Researcher: Let's begin with the two partners. The target is a dodecin domain-containing protein from a Bacillota bacterium, and the binder is an antibody Fv with a heavy chain (H:) and a light chain (L:).
Target sequence: MTVVKIIELLGESNTSWEDAVKNAVKSASSTVDNITGVEVLNMTAGVHDGDLTEYKANVQVAFAVKGTTER
Starting binder sequence: VH: QVQLQQSGSELVRPGASVKLSCKASGYTFTDYYMHWVKQRPGQGLEWIGTIDIEYDITYYDEKFKNKATLTVDTSSSTAFMQLSSLTSEDSAVYFCTRSEDTYSFVDGFDYWGQGTLVTVSA VL: QAVVTQESALTTSPGETVTLTCRSSTGAVLRRNYANWVQEKPDHFFTGLIGDTTNRLPGVPARFSGSLIGHKAALTITGAQTEDESVYFCALLFGLTLVFGGGTKLTVL

This is the structural model for those sequences.
């Protein structure tokens, strides 16, 4: 039986919110297999001299896992 | 009553491997993440990795990916950490600690084991 | 790799309010860095205090509280007691990597 597990994490970037999301997914993918989707919960950034910086995206990453009876 | 009981101290030679254990009691073992943490004198704490016991998924700090292997035996409610290719830098006290299995992978380290001293000596 | 920084030592007196801070090298600490606070008493006796930035763990005295203050995670002890003399560690999550601070030695005189 396949179950979808959700894990929540914060992605960061000096470039953009899209890059922050990609970094979060990349970080998760180095550890877990079968990522099926991502939901962006919120986006934040720092402001310096009127310019956006320090982009952060809080995301939930979904991935497929085997059910607990396979232990 | 929740307890995490760790195995006894280890004196080992460089290049060897050691397998530490953390036996859980007083709760449903598979409902919690188990974390492993290293403490060297003067170095504070270092997170080694975490195992999602329910799904047998392991998360490691990059520094420990080739050093530590986390496993469990659910029939005995025991978590294990194997350390390989030991060097003097692996001499430390190692702790297990749990957190509730939520979306937040690390939401509260409420109970800790007593620690296992590993000494790597020529 | 992110670095998490805490005060190395702080001194307070019984009955005083003291705040310990937890700073990230990557910028402001957010709610979603899931700040955790842990107390170490002598002989490696560790106890969790706070999870998810503000959530006091079961059995933890009400004088302990967690918050975000000035872009840092903070542990506040309102009305410090002599038994609160300990080392306090914070931990922050960056991606799927958990990073501990160096610990703050709190002395209560």
């Amino acid at each position: 039986m396949t179950v979808v597990k959700i894990i929540e994490l914060l992605g960061e970037s000096n470039t953009s919110w899209e890059d922050a999301v990609k970094n979060a997914v990349k970080s998760a993918s180095s550890t877990v297999d079968n990522i099926t989707g991502v939901e962006v919960l919120n986006m934040t950034a720092g402001v310096h001299d009127g310019d956006l910086t320090e982009y952060k995206a809080n995301v939930q990453v979904a991935f497929a896992v085997k059910g607990t009876t396979e232990r | 009553q929740v307890q995490l009981q760790q195995s006894g101290s280890e004196l080992v030679r460089p290049g060897a491997s050691v397998k530490l254990s953390c036996k859980a009691s007083g709760y449903t073992f598979t409902d919690y993440y188990m974390h492993w943490v290293k403490q060297r004198p003067g170095q504070g704490l270092e997170w080694i990795g975490t195992i999602d016991i329910e799904y047998d998924i392991t998360y490691y700090d990059e520094k420990f990916k080739n050093k530590a292997t986390l496993t469990v035996d659910t029939s005995s409610s025991t978590a294990f950490m194997q350390l390989s290719s030991l060097t003097s830098e692996d001499s430390a006290v190692y702790f297990c600690t749990r957190s509730e299995d939520t979306y937040s992978f690390v939401d509260g380290f409420d109970y800790w084991g007593q620690g296992t001293l590993v000494t790597v000596s020529a | 790799q992110a670095v998490v920084t805490q005060e190395s030592a702080l001194t307070t007196s019984p009955g005083e309010t003291v705040t310990l801070t937890c700073r990230s090298s990557t910028g402001a600490v957010l709610r979603r860095n899931y700040a955790n606070w842990v107390q170490e008493k002598p002989d490696h006796f560790f106890t969790g205090l706070i999870g998810d930035t503000t959530n006091r763990l079961p059995g933890v005295p009400a004088r302990f509280s967690g918050s975000l203050i000035g872009h840092k995670a903070a542990l506040t002890i309102t009305g410090a007691q002599t038994e609160d003399e300990s080392v306090y560690f914070c931990a922050l999550l960056f991606g799927l990597t958990l990073v501990f601070g160096g610990g703050t030695k709190l002395t209560v005189l």
How does the starting design sit on the target?

Modeller: It has no well-defined placement. The model doesn't settle on one arrangement with any confidence, so I can't name starting contacts. Bear in mind that every pose and every effect on binding here is computed by a model; nothing has been measured at the bench. Positions simply count along each chain, so they may differ from standard antibody numbering.

Researcher: The first step is in CDR-L1: L to V at position L:30. Better binder, worse binder, or equivalent?

Modeller: A better binder, by prediction, so L:V30 enters the incumbent. In the new model, V30 rests against target K56, a strand residue. With no reliable starting pose, there is no earlier contact to compare. Valine is smaller than leucine and still greasy, which may suit this spot, but the contacts alone can't show why it gains.

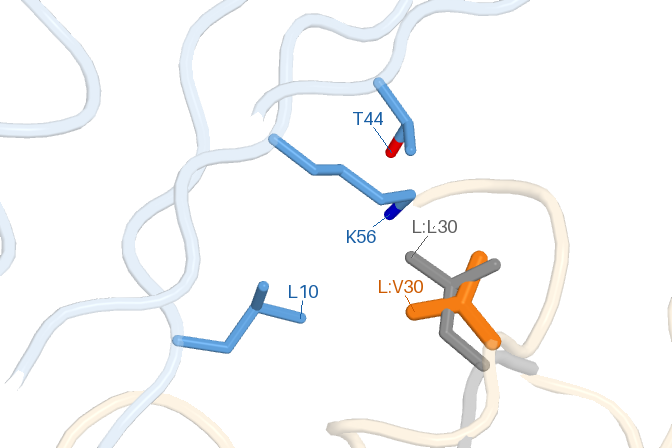
L to V at position L:30, with the old side chain gray, the new one orange, and target residues L10, T44 and K56 blue. Each close-up shows one of several predicted models, with close polar atoms joined by dashes; the text follows the consensus of the predictions, so the two can differ.

Researcher: Next, in CDR-H2: I to V at position H:51. Does that leave binding unchanged?

Modeller: Yes, predicted binding is about the same, and the incumbent stays as it is. Neither I51 nor V51 keeps a steady contact with the target. The two side chains are also close in size and equally nonpolar, so a flat result is unsurprising.

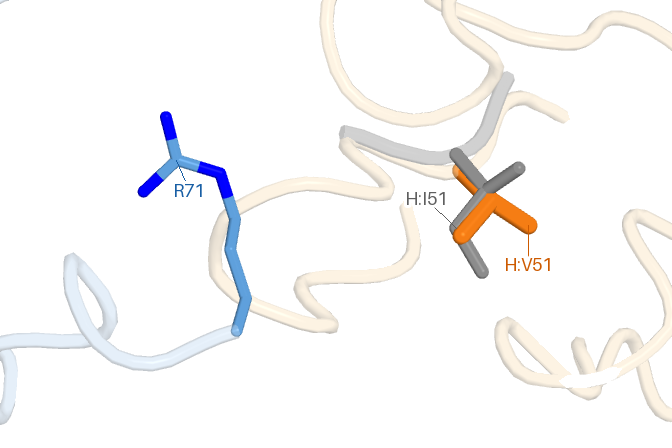
I to V at position H:51, drawn with target residue R71.

Researcher: One position along in the same loop: D to T at position H:52. Does this substitution weaken binding?

Modeller: Yes, and by a large margin in the prediction, so the incumbent keeps H:D52. That aspartate forms a salt bridge with target K5, on a strand. With threonine, the model no longer finds a placement it trusts. Threonine has no charge to offer the lysine, and losing that attraction probably accounts for much of the damage.

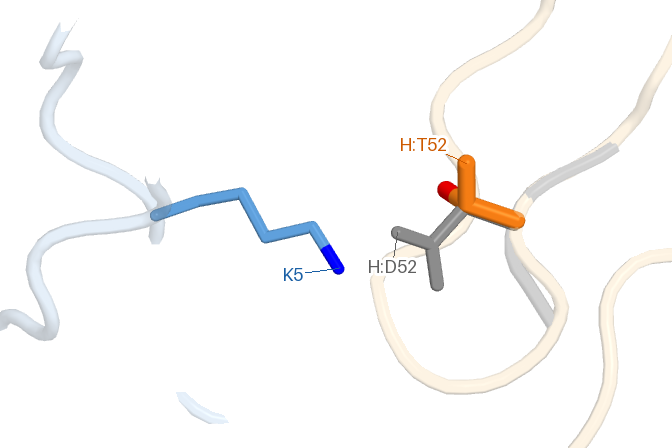
D to T at position H:52, with the variant laid onto the earlier design's pose and target residue K5 drawn.

Researcher: Back to CDR-L1. True or false: R to G at position L:32 would boost the binder's affinity for the target.

Modeller: True; predicted affinity goes up, and L:G32 joins the incumbent. On paper it looks costly. R32 makes a salt bridge with target E8 and lies against L10 and N58, while G32 only grazes L10 and N58. Elsewhere, H:Y103 now leans on E8, and H:Y55 loses its contact with V3. Perhaps removing the bulky arginine gives the tyrosine access to E8, but the contacts don't fully explain the gain.

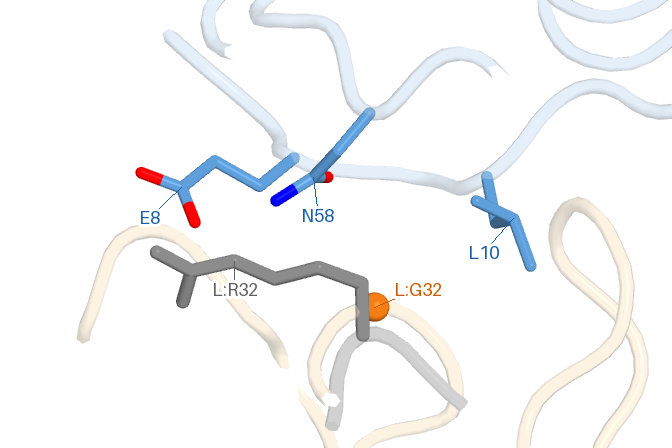
R to G at position L:32, drawn with target residues E8, L10 and N58.

Researcher: Position H:52 again, with a very different side chain: D to W. What happens to affinity for the target?

Modeller: Predicted affinity falls, so D52 remains in the incumbent. The tryptophan does find surface, lying on target K5 and F63, but the salt bridge to K5 is gone. Two other contacts with K5 vanish as well: the hydrogen bond from H:Y33 and the salt bridge from H:D101. As with threonine, the likely problem is the missing negative charge; a large ring touching the lysine doesn't replace it.

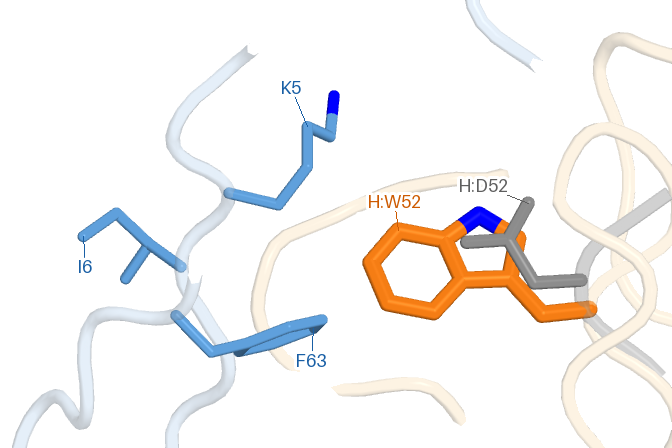
D to W at position H:52, drawn with target residues K5, I6 and F63.

Researcher: Further along CDR-H2: Y to S at position H:59. Could it weaken the interaction with the target?

Modeller: Yes, the model expects weaker binding, and the incumbent keeps H:Y59. The tyrosine packs against target T31, at a helix, and V32, in the loop beside it. Serine retains only a faint touch on T31. L:L96 also loses its packing on A28. A small polar side chain probably leaves too little surface to cover this patch.

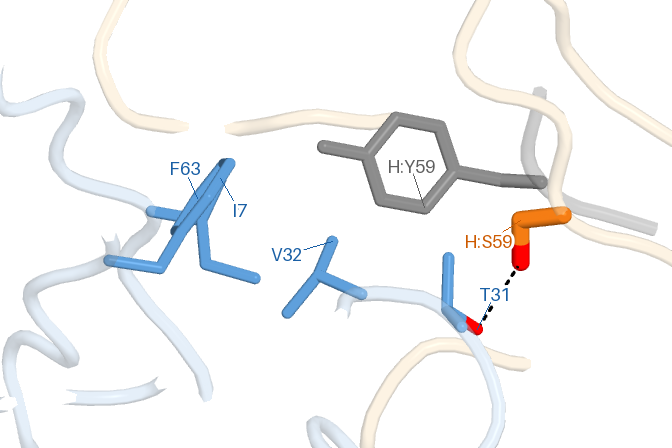
Y to S at position H:59, drawn with target residues I7, T31, V32 and F63.

Researcher: In CDR-L1 there is A to V at position L:28. Better binder, worse binder, or equivalent?

Modeller: Equivalent, as far as the prediction can tell, so the incumbent is unchanged. A28 makes a hydrogen bond to target K56 through its backbone. V28 loses that bond and only brushes E54 and K56. The contacts don't show what makes up for the loss.

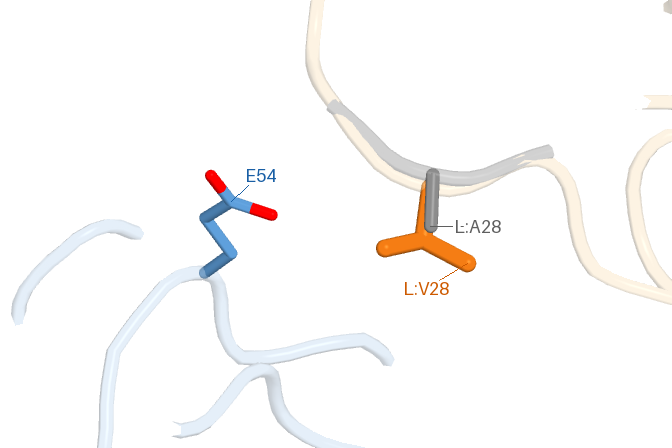
A to V at position L:28, drawn with target residue E54.

Researcher: Another substitution at H:59, this time Y to H. Does it leave binding unchanged?

Modeller: No, predicted binding goes down, and the tyrosine stays in the incumbent. Histidine still packs on target T31 but loses V32. L:Y34 picks up a hydrogen bond to N58, yet the overall prediction is still worse. Histidine is an aromatic ring too, but smaller and more polar than tyrosine, which may suit V32 less well. That fits the serine result.

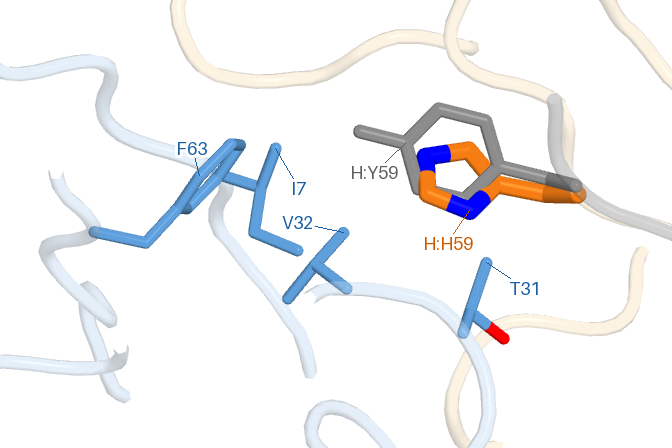
Y to H at position H:59, drawn with target residues I7, T31, V32 and F63.

Researcher: Now a lighter touch in CDR-H2: Y to F at position H:55. Does this weaken binding?

Modeller: No, predicted binding looks unaffected, and the incumbent stands. Y55 packs on target K5 and V65, both on strands. F55 keeps those two and adds V3. The substitution removes only the hydroxyl, so that group is probably not important here.

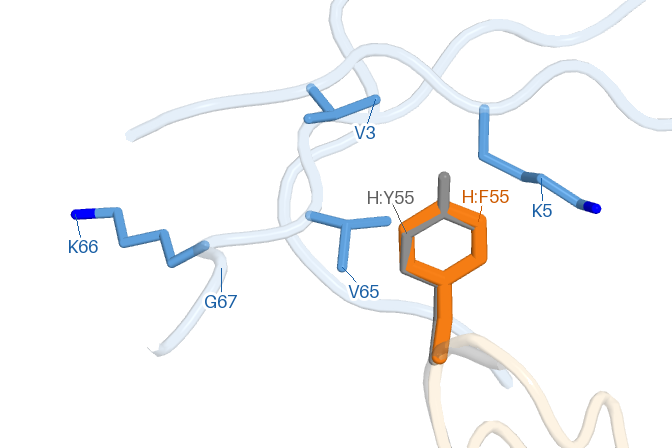
Y to F at position H:55, drawn with target residues V3, K5, V65, K66 and G67.

Researcher: Over to CDR-H3. True or false: Y to I at position H:103 would boost the binder's affinity for the target.

Modeller: False; predicted affinity goes down, and H:Y103 is kept. The tyrosine packs on target I6, E8 and Q60, and its backbone pairs with the backbone of E8. Isoleucine keeps the backbone pairing and the contact with I6 but loses the packing on E8 and Q60. L:L96 gains a backbone hydrogen bond to S27, without rescuing the result. Isoleucine is smaller and has no ring, so it probably covers less of this strand surface.

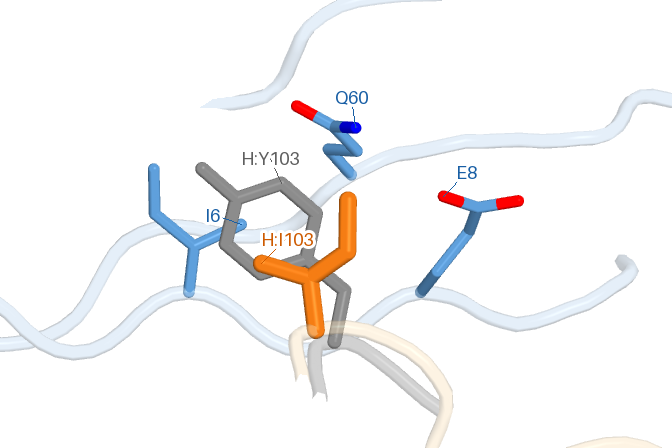
Y to I at position H:103, drawn with target residues I6, E8 and Q60.

Researcher: Then I to M at position H:57, in CDR-H2. What happens to affinity for the target?

Modeller: Predicted affinity falls, so I57 stays in the incumbent. This one is awkward to read. I57 packs on target F63, while M57 packs on F63 plus V32 and V65. More neighbors, yet a worse prediction: the contacts don't explain it, and it's a reminder that a longer contact list isn't automatically a better interface.

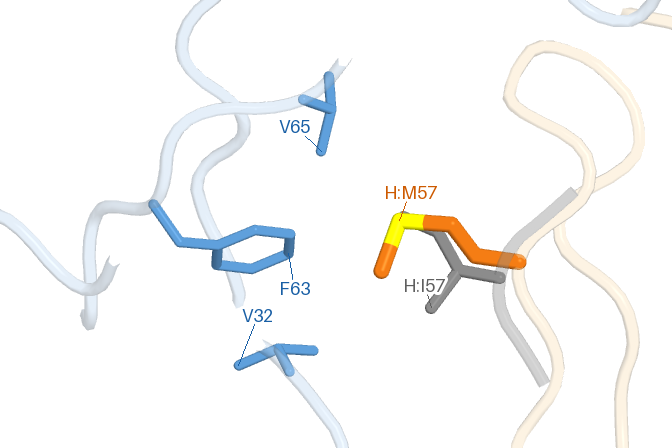
I to M at position H:57, drawn with target residues V32, F63 and V65.

Researcher: H:55 once more, now Y to W. Could that weaken the interaction with the target?

Modeller: Unlikely; the prediction stays about level, and the incumbent keeps Y55. W55 gives up the packing on target K5, holds V65, and reaches V3 and G67. Together with the phenylalanine result, this suggests that a broad aromatic surface is enough here, and which ring supplies it matters little.

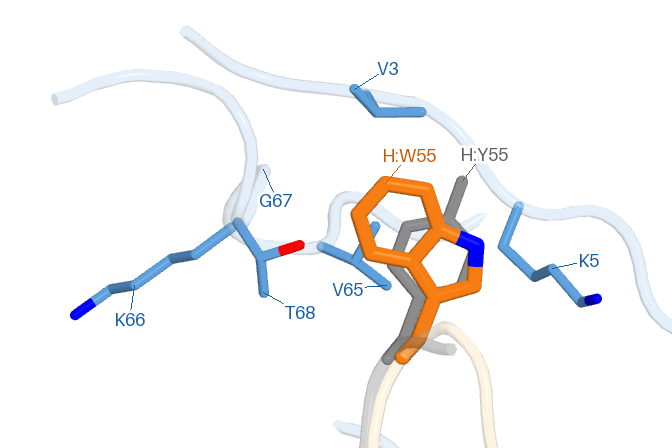
Y to W at position H:55, drawn with target residues V3, K5, V65, K66, G67 and T68.

Researcher: In CDR-L1, take T to R at position L:26. Better binder, worse binder, or equivalent?

Modeller: A better binder in the model's ranking, so L:R26 is carried forward in the incumbent. T26 makes a hydrogen bond to target E12, on a strand. R26 turns that into a salt bridge and adds a backbone hydrogen bond to K56. A positive side chain facing a negative one is a natural match, and that is the likely source of the gain.

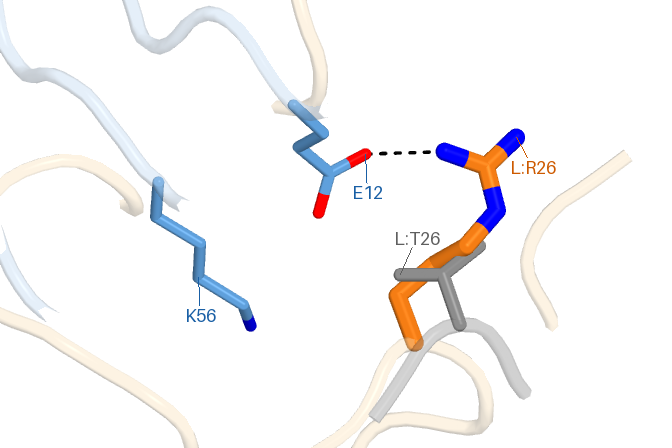
T to R at position L:26, drawn with target residues E12 and K56.

Researcher: CDR-H2 again: D to Y at position H:56. Does this leave binding unchanged?

Modeller: Yes, predicted binding is about the same, and the incumbent keeps D56. That may seem odd, because D56 packs on target R71 and forms a salt bridge with it, while Y56 has no steady contact. H:Y59 also loses its packing on I7. R71 is the last residue of the target chain shown, and the model seems to give this salt bridge little weight, unlike the one at K5. The contacts don't say why.

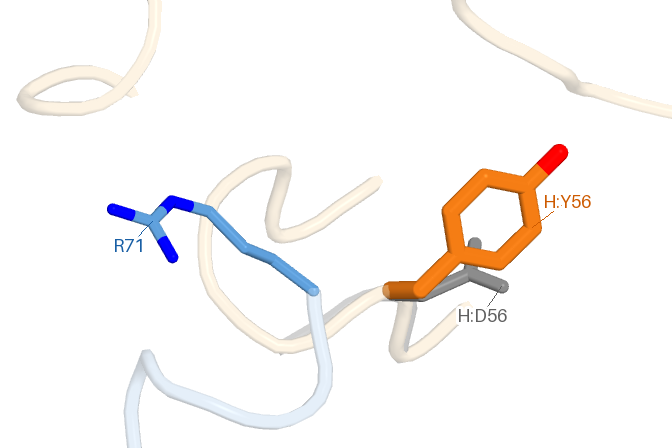
D to Y at position H:56, drawn with target residue R71.

Researcher: And L:28 again, with a charged side chain: A to R. Does this substitution weaken binding?

Modeller: No, it is predicted to strengthen it, and L:R28 enters the incumbent. A28 offers one backbone hydrogen bond to target K56. R28 keeps that and adds another from its backbone to E54. Its side chain forms a salt bridge with E54, hydrogen bonds to T44 and to the backbone of E54, and packs along A45, G46, E54 and K56. Valine at this position gained nothing, so the useful features are probably arginine's length and positive charge, which suit E54.

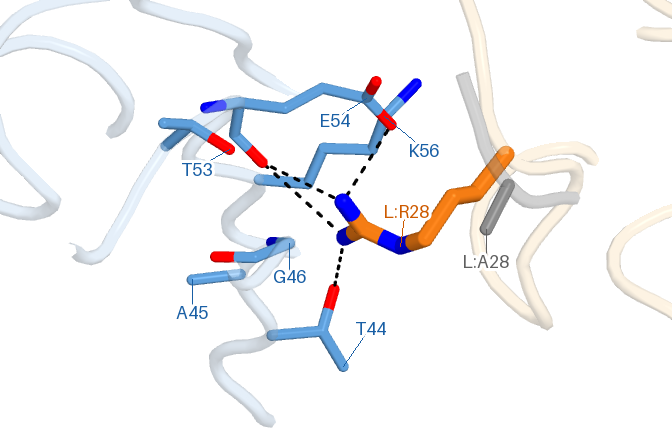
A to R at position L:28, drawn with target residues T44, A45, G46, T53, E54 and K56.

Researcher: Which design ends up the overall best?

Modeller: The one just reached, carrying L:R26, L:R28, L:V30 and L:G32. It is predicted to be far better than the start, with a confident pose.
Final binder sequence: VH: QVQLQQSGSELVRPGASVKLSCKASGYTFTDYYMHWVKQRPGQGLEWIGTIDIEYDITYYDEKFKNKATLTVDTSSSTAFMQLSSLTSEDSAVYFCTRSEDTYSFVDGFDYWGQGTLVTVSA VL: QAVVTQESALTTSPGETVTLTCRSSRGRVVRGNYANWVQEKPDHFFTGLIGDTTNRLPGVPARFSGSLIGHKAALTITGAQTEDESVYFCALLFGLTLVFGGGTKLTVL

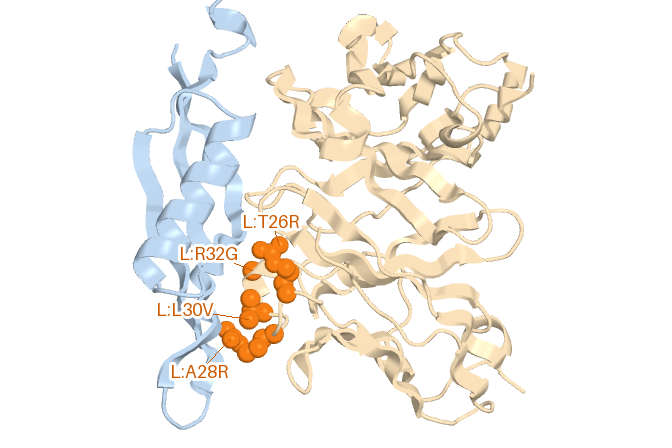
The whole final complex, with the target pale blue, the binder pale orange, and the side chains that differ from the start as orange spheres.

Researcher: So what does this target want from a binder?

Modeller: The predictions favor a division of labor. On the heavy chain, K5 wants negative charge: keep aspartate at H:52, since neither threonine nor tryptophan replaces it. In the final model H:D101 and H:Y33 also contact K5, though neither was varied. Around T31 and V32, tyrosine at H:59 is favored over serine or histidine. At H:103, tyrosine covers I6, E8 and Q60 better than isoleucine does. H:55 accepts any of the three aromatics tried, and H:57 prefers isoleucine to methionine for reasons the contacts don't reveal. H:51 and H:56 look tolerant of the single swap tried at each.

On the light chain, CDR-L1 faces acidic residues, and arginines at L:26 and L:28 are favored opposite E12 and E54. Charge must be placed with care, though: at L:32, glycine is predicted to beat an arginine that already had a salt bridge with E8. At L:30, valine is favored over leucine. The things to avoid are losing the charge that meets K5, shrinking the tyrosines at H:59 and H:103, and judging a substitution by its number of contacts alone.